The binder in this study, a 65-residue helical minibinder, covers a mixed surface on a Bacteroidota protein of the glyoxalase/bleomycin resistance protein/dioxygenase superfamily. On one side, strands and loops present aromatic side chains. On the other, a helix offers a leucine and a row of charged residues.

Target sequence: MEKTFIDPMFAGFYQIGFVTSDMDRSISFFEKTMGVPKFLKLEKPEIRNQTLYGESLDIDVNLAFGQMGNTNIEIIEPIRGHSTYDEFLKKYEWMGIHHMAVKVFDYDATMKRLTDQGLKIAQAGEVGDSTKFTYLDTVKEYGHYLEVLYFDLGYEKIFDQIKRGDF

Starting binder: SIVERFARMSTREDMERFLEEFKGMSEADQREAAHLLVMDGVRLLPNLPDDLLRELKRRVIEIMR

A model of the two together, with the target as the first chain:
Amino acid sequence: MEKTFIDPMFAGFYQIGFVTSDMDRSISFFEKTMGVPKFLKLEKPEIRNQTLYGESLDIDVNLAFGQMGNTNIEIIEPIRGHSTYDEFLKKYEWMGIHHMAVKVFDYDATMKRLTDQGLKIAQAGEVGDSTKFTYLDTVKEYGHYLEVLYFDLGYEKIFDQIKRGDF
Amino acid sequence: SIVERFARMSTREDMERFLEEFKGMSEADQREAAHLLVMDGVRLLPNLPDDLLRELKRRVIEIMR
Repeated sequence: MEKTFIDPMFAGFYQIGFVTSDMDRSISFFEKTMGVPKFLKLEKPEIRNQTLYGESLDIDVNLAFGQMGNTNIEIIEPIRGHSTYDEFLKKYEWMGIHHMAVKVFDYDATMKRLTDQGLKIAQAGEVGDSTKFTYLDTVKEYGHYLEVLYFDLGYEKIFDQIKRGDF
Repeated sequence: SIVERFARMSTREDMERFLEEFKGMSEADQREAAHLLVMDGVRLLPNLPDDLLRELKRRVIEIMR
């Protein structure tokens, strides 16, 4: 009997990611319009092993994370270098959707399944101990990237704090 | 309920008992439990030590493969 494959959508939708030219404006907009009470801001966090279409990527971004109901909101402000972030920002006057993220608990199996089906990796990287993300090249299909997001336990705790507003 | 079982889970014995039950669940129930564990495990399992929570996640993956 063939073993059941691991369903990459097993964990479900987790986050909407935005790119912005003005982080403070974006945060204010979400606070005013969507009732997101506050954002955890990260200035130029270290992102390791970043790639853009398989080639090494060296960029700086500012990030902010907030919680809108059951949906995590990520805001990305490109600062230096070229990636999917600054490319996608060119589509917008000042802010717009960059990705939708699904959170998974078996990153390697999920990535193998998706790439075996022919999906290409646009951008990927690592943060913290073993938190990993990949933007799949899905702009033709979805209008934006699909992100596969895996959290190590440290990031699970940080994002639980974000969900509860405990920061 | 799954949420109630998660909330009470605090020891390795509790975890092993849950894993045995999990093996006998329908595919739909297994998916629901695993979904809760992945999406909200830190909040739903506040009494389970970090090392056991990591192990529980690994064991759930292995059972579902």

The binder initially used its third and fourth helices to reach from the target's Phe10 and Phe105 to the helix bearing Leu153, Glu156, Lys157, Asp160 and Lys163. Every structure described here, and every gain, loss or tie, is a computational estimate rather than a measurement. Each step applied substitutions to the current lead, the best-scoring binder so far.

## Step 1: Asp50→Phe

The binder's Asp50, in helix 4, rested against target Leu153 and formed a salt bridge with Lys157. With phenylalanine there, the design was predicted to bind worse than the start. No reliable pose emerged, but losing the charge pair is a plausible cause.

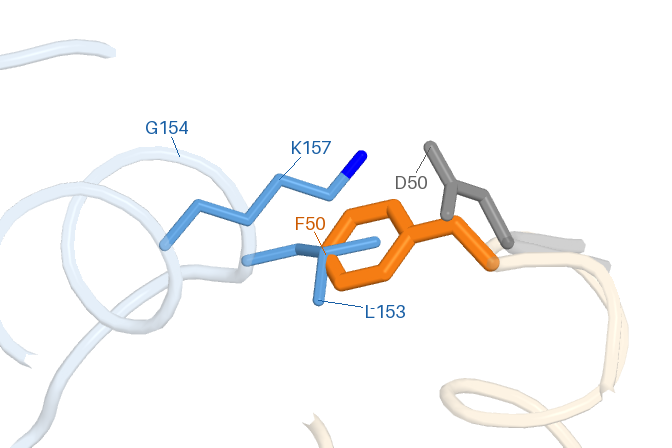
Asp50→Phe is laid onto the earlier pose near target Leu153 and Lys157, with the old side chain gray, the new one orange and target residues blue. Here and below, any dashes link polar atoms that lie close in one sampled model; some don't hold up in repeat predictions, and the text doesn't count them.

## Step 2: His35→Phe/Val42→Glu/Arg54→Tyr

In the binder's helix 3, His35 grazed target Phe10 and Ala11, while Val42 sat against Glu156, Lys157 and Asp160. Arg54, in helix 4, leaned on Leu153. The trio scored far below the start and could not be placed with confidence. Glu42 may have been repelled by the two target acids, though no single substitution can be blamed.

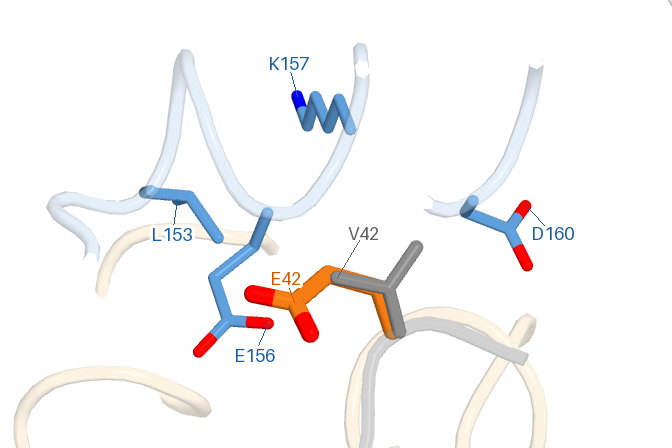
Val42→Glu is overlaid on the earlier pose beside target Glu156, Lys157 and Asp160.

## Step 3: Arg65→Lys

The binder's terminal Arg65 formed a salt bridge with target Asp106. Switching to lysine left the prediction essentially unchanged. Lys65 only brushed Asp106, suggesting that this bridge contributed little. The starting design remained the current lead.

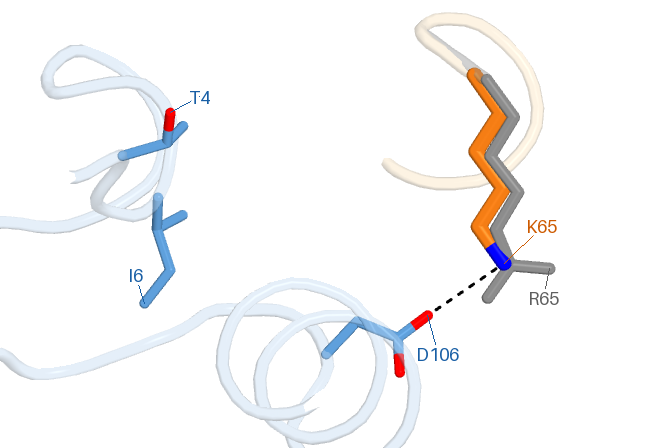
Arg65→Lys is shown with target Thr4, Ile6 and Asp106.

## Step 4: Val38→Phe

Val38, in the binder's helix 3, touched target Phe105 and hydrogen-bonded to Lys103 through its own backbone. The substitution was expected to enhance affinity, and the variant became the current lead. The pose shifted, and Phe38 lay against Phe105 without the hydrogen bond. A broader contact between two aromatic rings probably explains the gain.

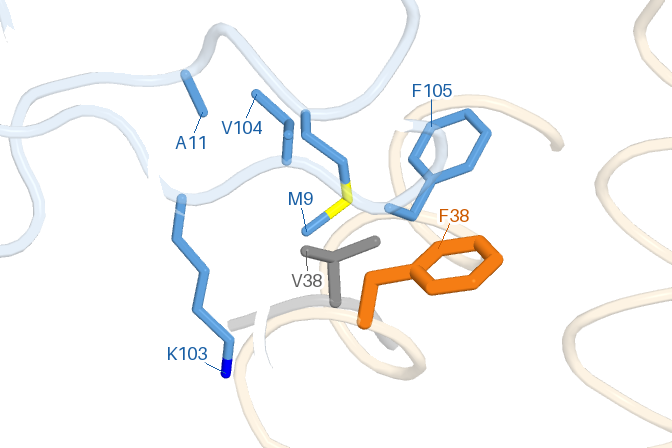
Val38→Phe appears with target Lys103, Val104 and Phe105.

## Step 5: Gln30→Arg/Val42→Pro/Arg54→Val

The binder's Gln30, in helix 3, had no lasting target contact. Val42 met Glu156, Lys157 and Asp160, and Arg54 met Leu153. This variant came out far behind in the prediction, with no dependable pose. Proline, which disrupts helical hydrogen bonding, was a natural suspect, but this step could not separate the three substitutions.

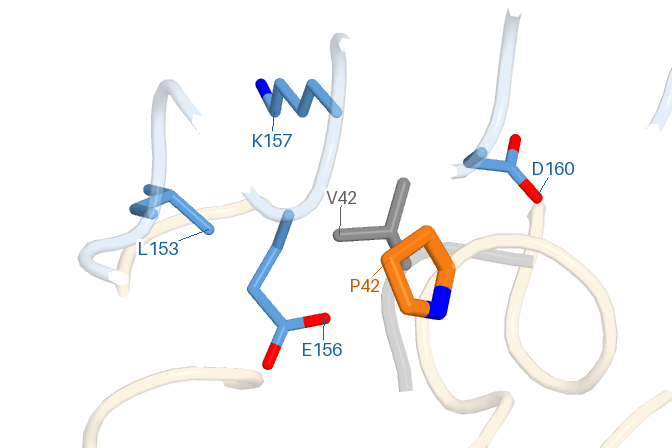
Val42→Pro is shown beside target Glu156, Lys157 and Asp160.

## Step 6: Val3→Glu

Val3, in the binder's first helix, made no steady contact with the target. The variant scored level with the current lead and was not kept. Glu3 also stayed clear of the interface, and new contacts from binder Arg31 to target Phe10 and from Met64 to Ile6 brought no evident benefit.

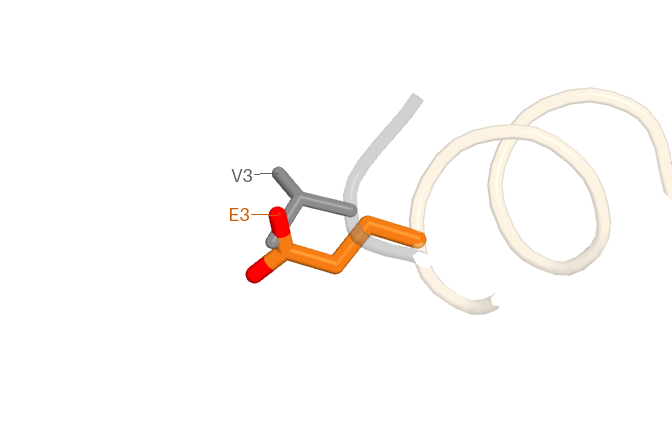
Val3→Glu is shown with no target residue close enough to draw.

## Step 7: Val42→Pro

The binder's Val42, nestled against target Glu156, Lys157 and Asp160, was now changed alone. Proline was expected to reduce affinity. It kept the first two contacts but lost Asp160, the pose moved, and binder Lys57 lost its salt bridge with Glu156. A distorted helix 3 could account for this.

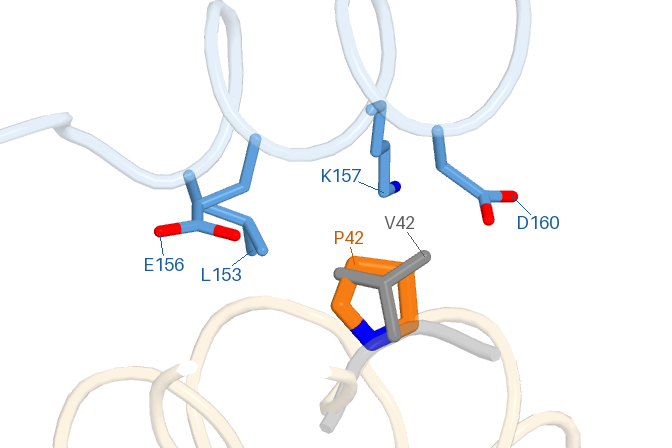
Val42→Pro is drawn with target Glu156, Lys157 and Asp160.

## Step 8: Arg54→Val

The binder's Arg54 lay against target Leu153. Valine made no appreciable difference to the prediction, and the current lead stayed. Val54 still touched Leu153, and binder Ile61 picked up target Phe5. A small hydrophobic side chain apparently served as well as arginine's long stem.

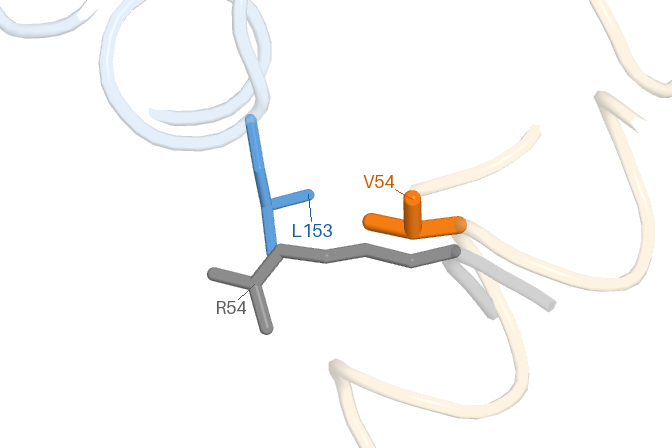
Arg54→Val is shown next to target Leu153.

## Step 9: Gln30→Arg

The binder's Gln30 had no consistent partner on the target. The arginine variant scored about the same as the current lead and was set aside. Arg30 found no partner either, although the pose shifted and binder Met64 reached target Met9. Of the three substitutions in step 5, only proline was therefore predicted to hurt on its own.

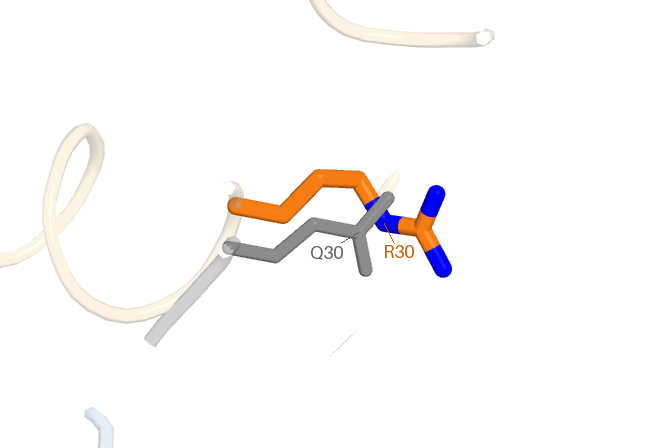
Gln30→Arg is shown without any target residue in drawing range.

## Step 10: Leu53→Tyr

Leu53, in the binder's helix 4, only skimmed target Leu153. With tyrosine, the design was predicted to bind better and took over as the current lead, retaining Phe38. In an adjusted pose, Tyr53 packed against Leu153 and hydrogen-bonded to Glu156. A ring tipped with a hydroxyl seems well matched to a spot where a leucine adjoins an acid.

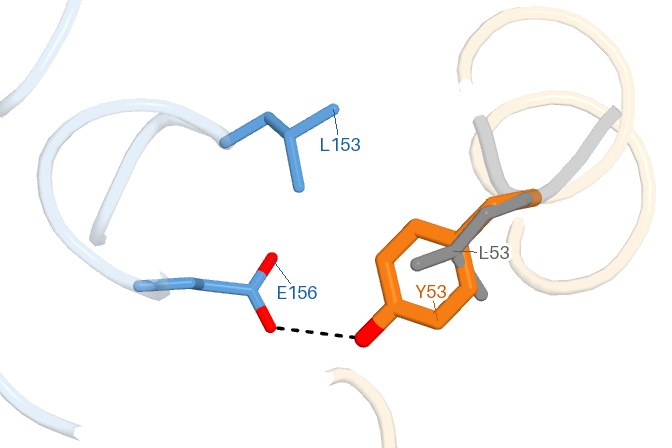
Leu53→Tyr appears with target Leu153 and Glu156.

## Step 11: Arg31→Phe/Met39→Asp/Arg54→Leu

In the current lead, helix 3 residue Arg31 had no steady contact, Met39 rested on target Lys103, and Arg54 on Leu153. Together the substitutions were expected to hurt. The binder shifted, with Phe31 reaching target Ile6 and Phe10, and Met64 reaching Ile6. However, Asp39 merely grazed Lys103 and Lys163, and Leu54 hardly met Leu153. The lost packing may have outweighed the gains.

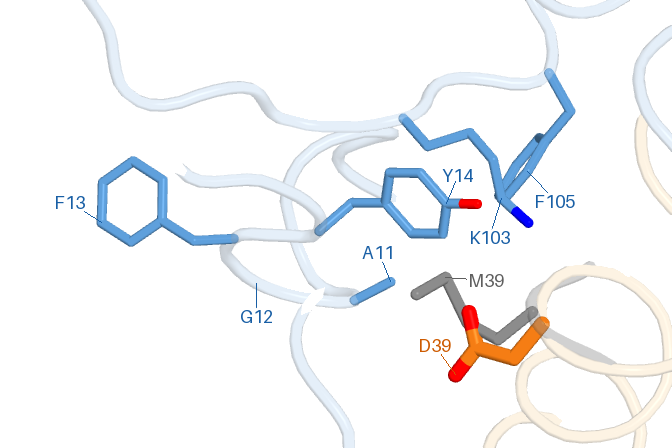
Met39→Asp is shown with target Ala11, Tyr14, Lys103 and Phe105.

## Step 12: Val42→Pro

The binder's Val42 still contacted target Glu156, Lys157 and Asp160, now with Tyr53 present. The proline variant scored below the current lead. This time it held Glu156 and Asp160 but lost Lys157. In both backgrounds, proline seemed to fit less completely than valine.

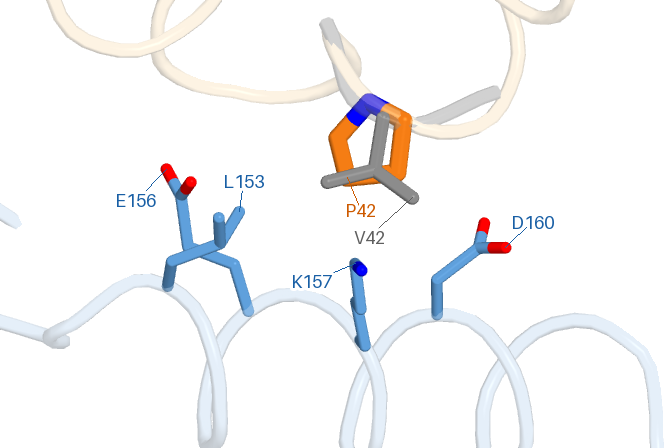
Val42→Pro is pictured among target Leu153, Glu156, Lys157 and Asp160.

## Step 13: Arg54→Tyr

The binder's Arg54 again began against target Leu153. Tyrosine came out behind in the prediction. It packed on Leu153 and hydrogen-bonded to that residue's backbone, while the pose shifted and binder Asp40 moved away from the like-charged Asp160. These changes look favorable, so the contacts do not explain the loss.

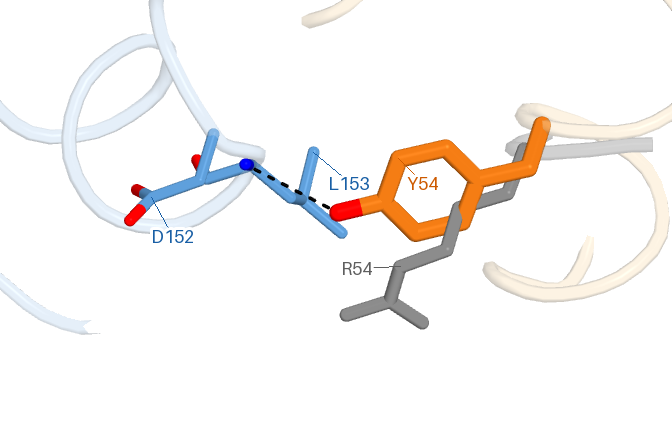
Arg54→Tyr is shown with target Asp152 and Leu153.

## Step 14: Tyr53→Arg

The binder's Tyr53 touched target Leu153 and hydrogen-bonded to Glu156. Arginine was predicted to bind far worse, and no trustworthy pose was found. Although it could in principle pair with Glu156, it probably could not replace the ring's packing, and target Lys157 may have repelled it.

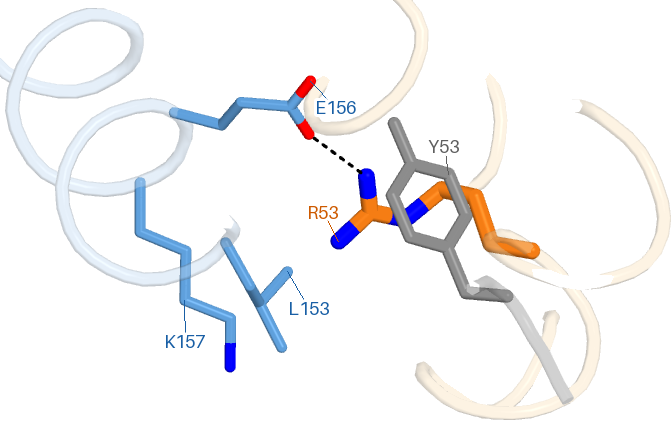
Tyr53→Arg is drawn beside target Leu153, Glu156 and Lys157.

## Step 15: Asp50→Phe

With Phe38 and Tyr53 in place, the binder's Asp50 still touched target Leu153 and paired with Lys157. Phenylalanine was expected to reduce affinity sharply. As in step 1, the pose was uncertain, and the repeat supports the inference that the acid helps anchor helix 4.

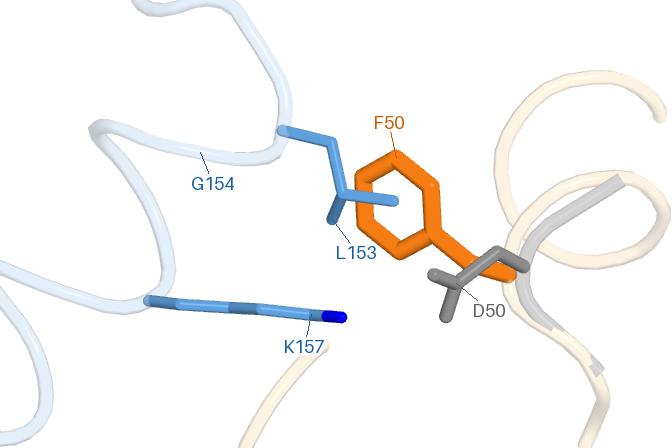
Asp50→Phe is superimposed on the earlier pose near target Leu153 and Lys157.

## Step 16: Arg43→Ser/Arg54→Val/Ile61→Ala

The binder's Arg43, in helix 3, brushed target Asp160. In helix 4, Arg54 met Leu153 and Ile61 met Phe105. This combination scored far above the current lead and replaced it.

The three smaller residues kept the same partners, while new packing appeared elsewhere: binder Met39 on target Tyr14, Lys57 on Glu156, and Met64 on Phe105. Trimming side chains may have let the helices settle closer, and shedding two positive charges may have mattered too. Val54 alone had been neutral in an earlier background, and none of the three can be given the credit.

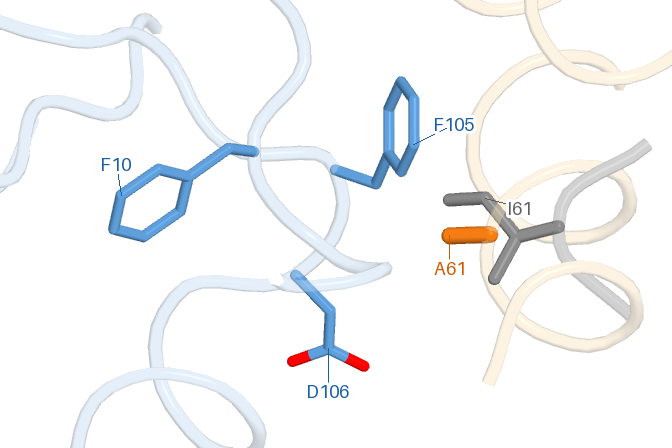
Ile61→Ala is shown with target Phe10, Phe105 and Asp106.

## Step 17: Met39→Gln

The binder's Met39 now lay across target Ala11, Gly12, Tyr14 and Lys103. Glutamine was expected to hurt considerably. Gln39 formed backbone-mediated hydrogen bonds with Lys103 but lost methionine's packing. As the pose shifted, binder Ala34 left target Phe105, Phe38 lost its backbone hydrogen bond to Lys103, and His35 traded a hydrogen bond to Ala11 for simple contact. This site appears to favor a flexible nonpolar side chain, consistent with the poor contact made by Asp39.

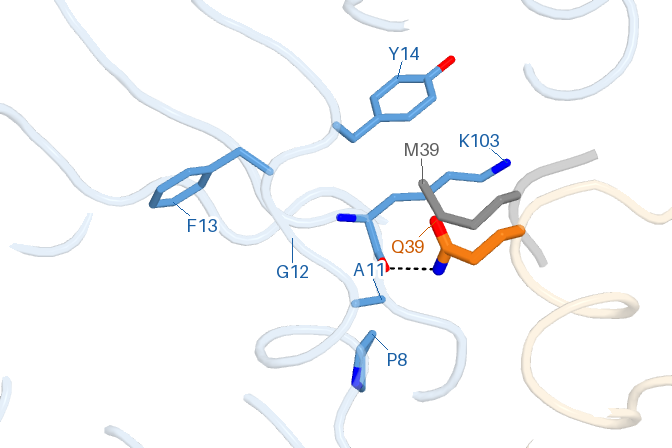
Met39→Gln appears with target Ala11, Gly12, Tyr14 and Lys103.

## What the target favors

The best design came from step 16 and scored far above the start, carrying Val38→Phe/Arg43→Ser/Leu53→Tyr/Arg54→Val/Ile61→Ala.

Final binder: SIVERFARMSTREDMERFLEEFKGMSEADQREAAHLLFMDGVSLLPNLPDDLYVELKRRVAEIMR

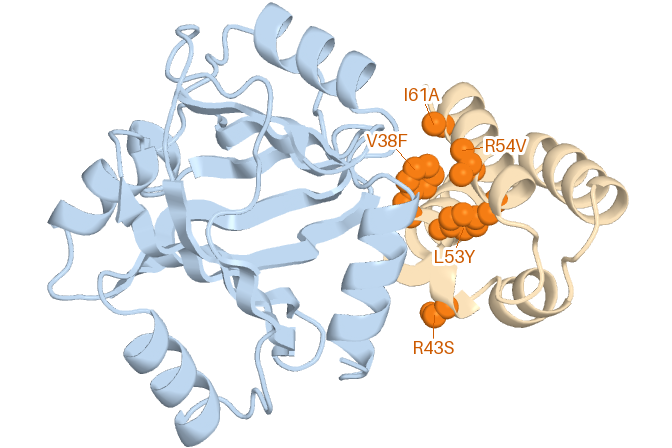
The whole final complex is shown with the target pale blue, the binder pale orange, and side chains that differ from the start as orange spheres.

On the strand and loop side, the predictions favor nonpolar coverage. An aromatic ring at binder position 38 meets target Phe105, joined by Ala34, Ala61 and Met64, while methionine at 39 spans the patch around Tyr14. Binder Arg31 and His35 add hydrogen bonds to the target's backbone.

Along the target helix, they favor valine at binder position 42, an acid at 50 facing Lys157, and tyrosine at 53 engaging both Leu153 and Glu156. Binder Lys57 and Asp40 pair with Glu156 and Lys163. Small residues at 43, 54 and 61 were favored as a set, whereas the substitutions tried at 3, 30 and 65 mattered little.

The predictions argue against a polar residue at 39, proline at 42, phenylalanine in place of the acid at 50, arginine at 53 and tyrosine at 54.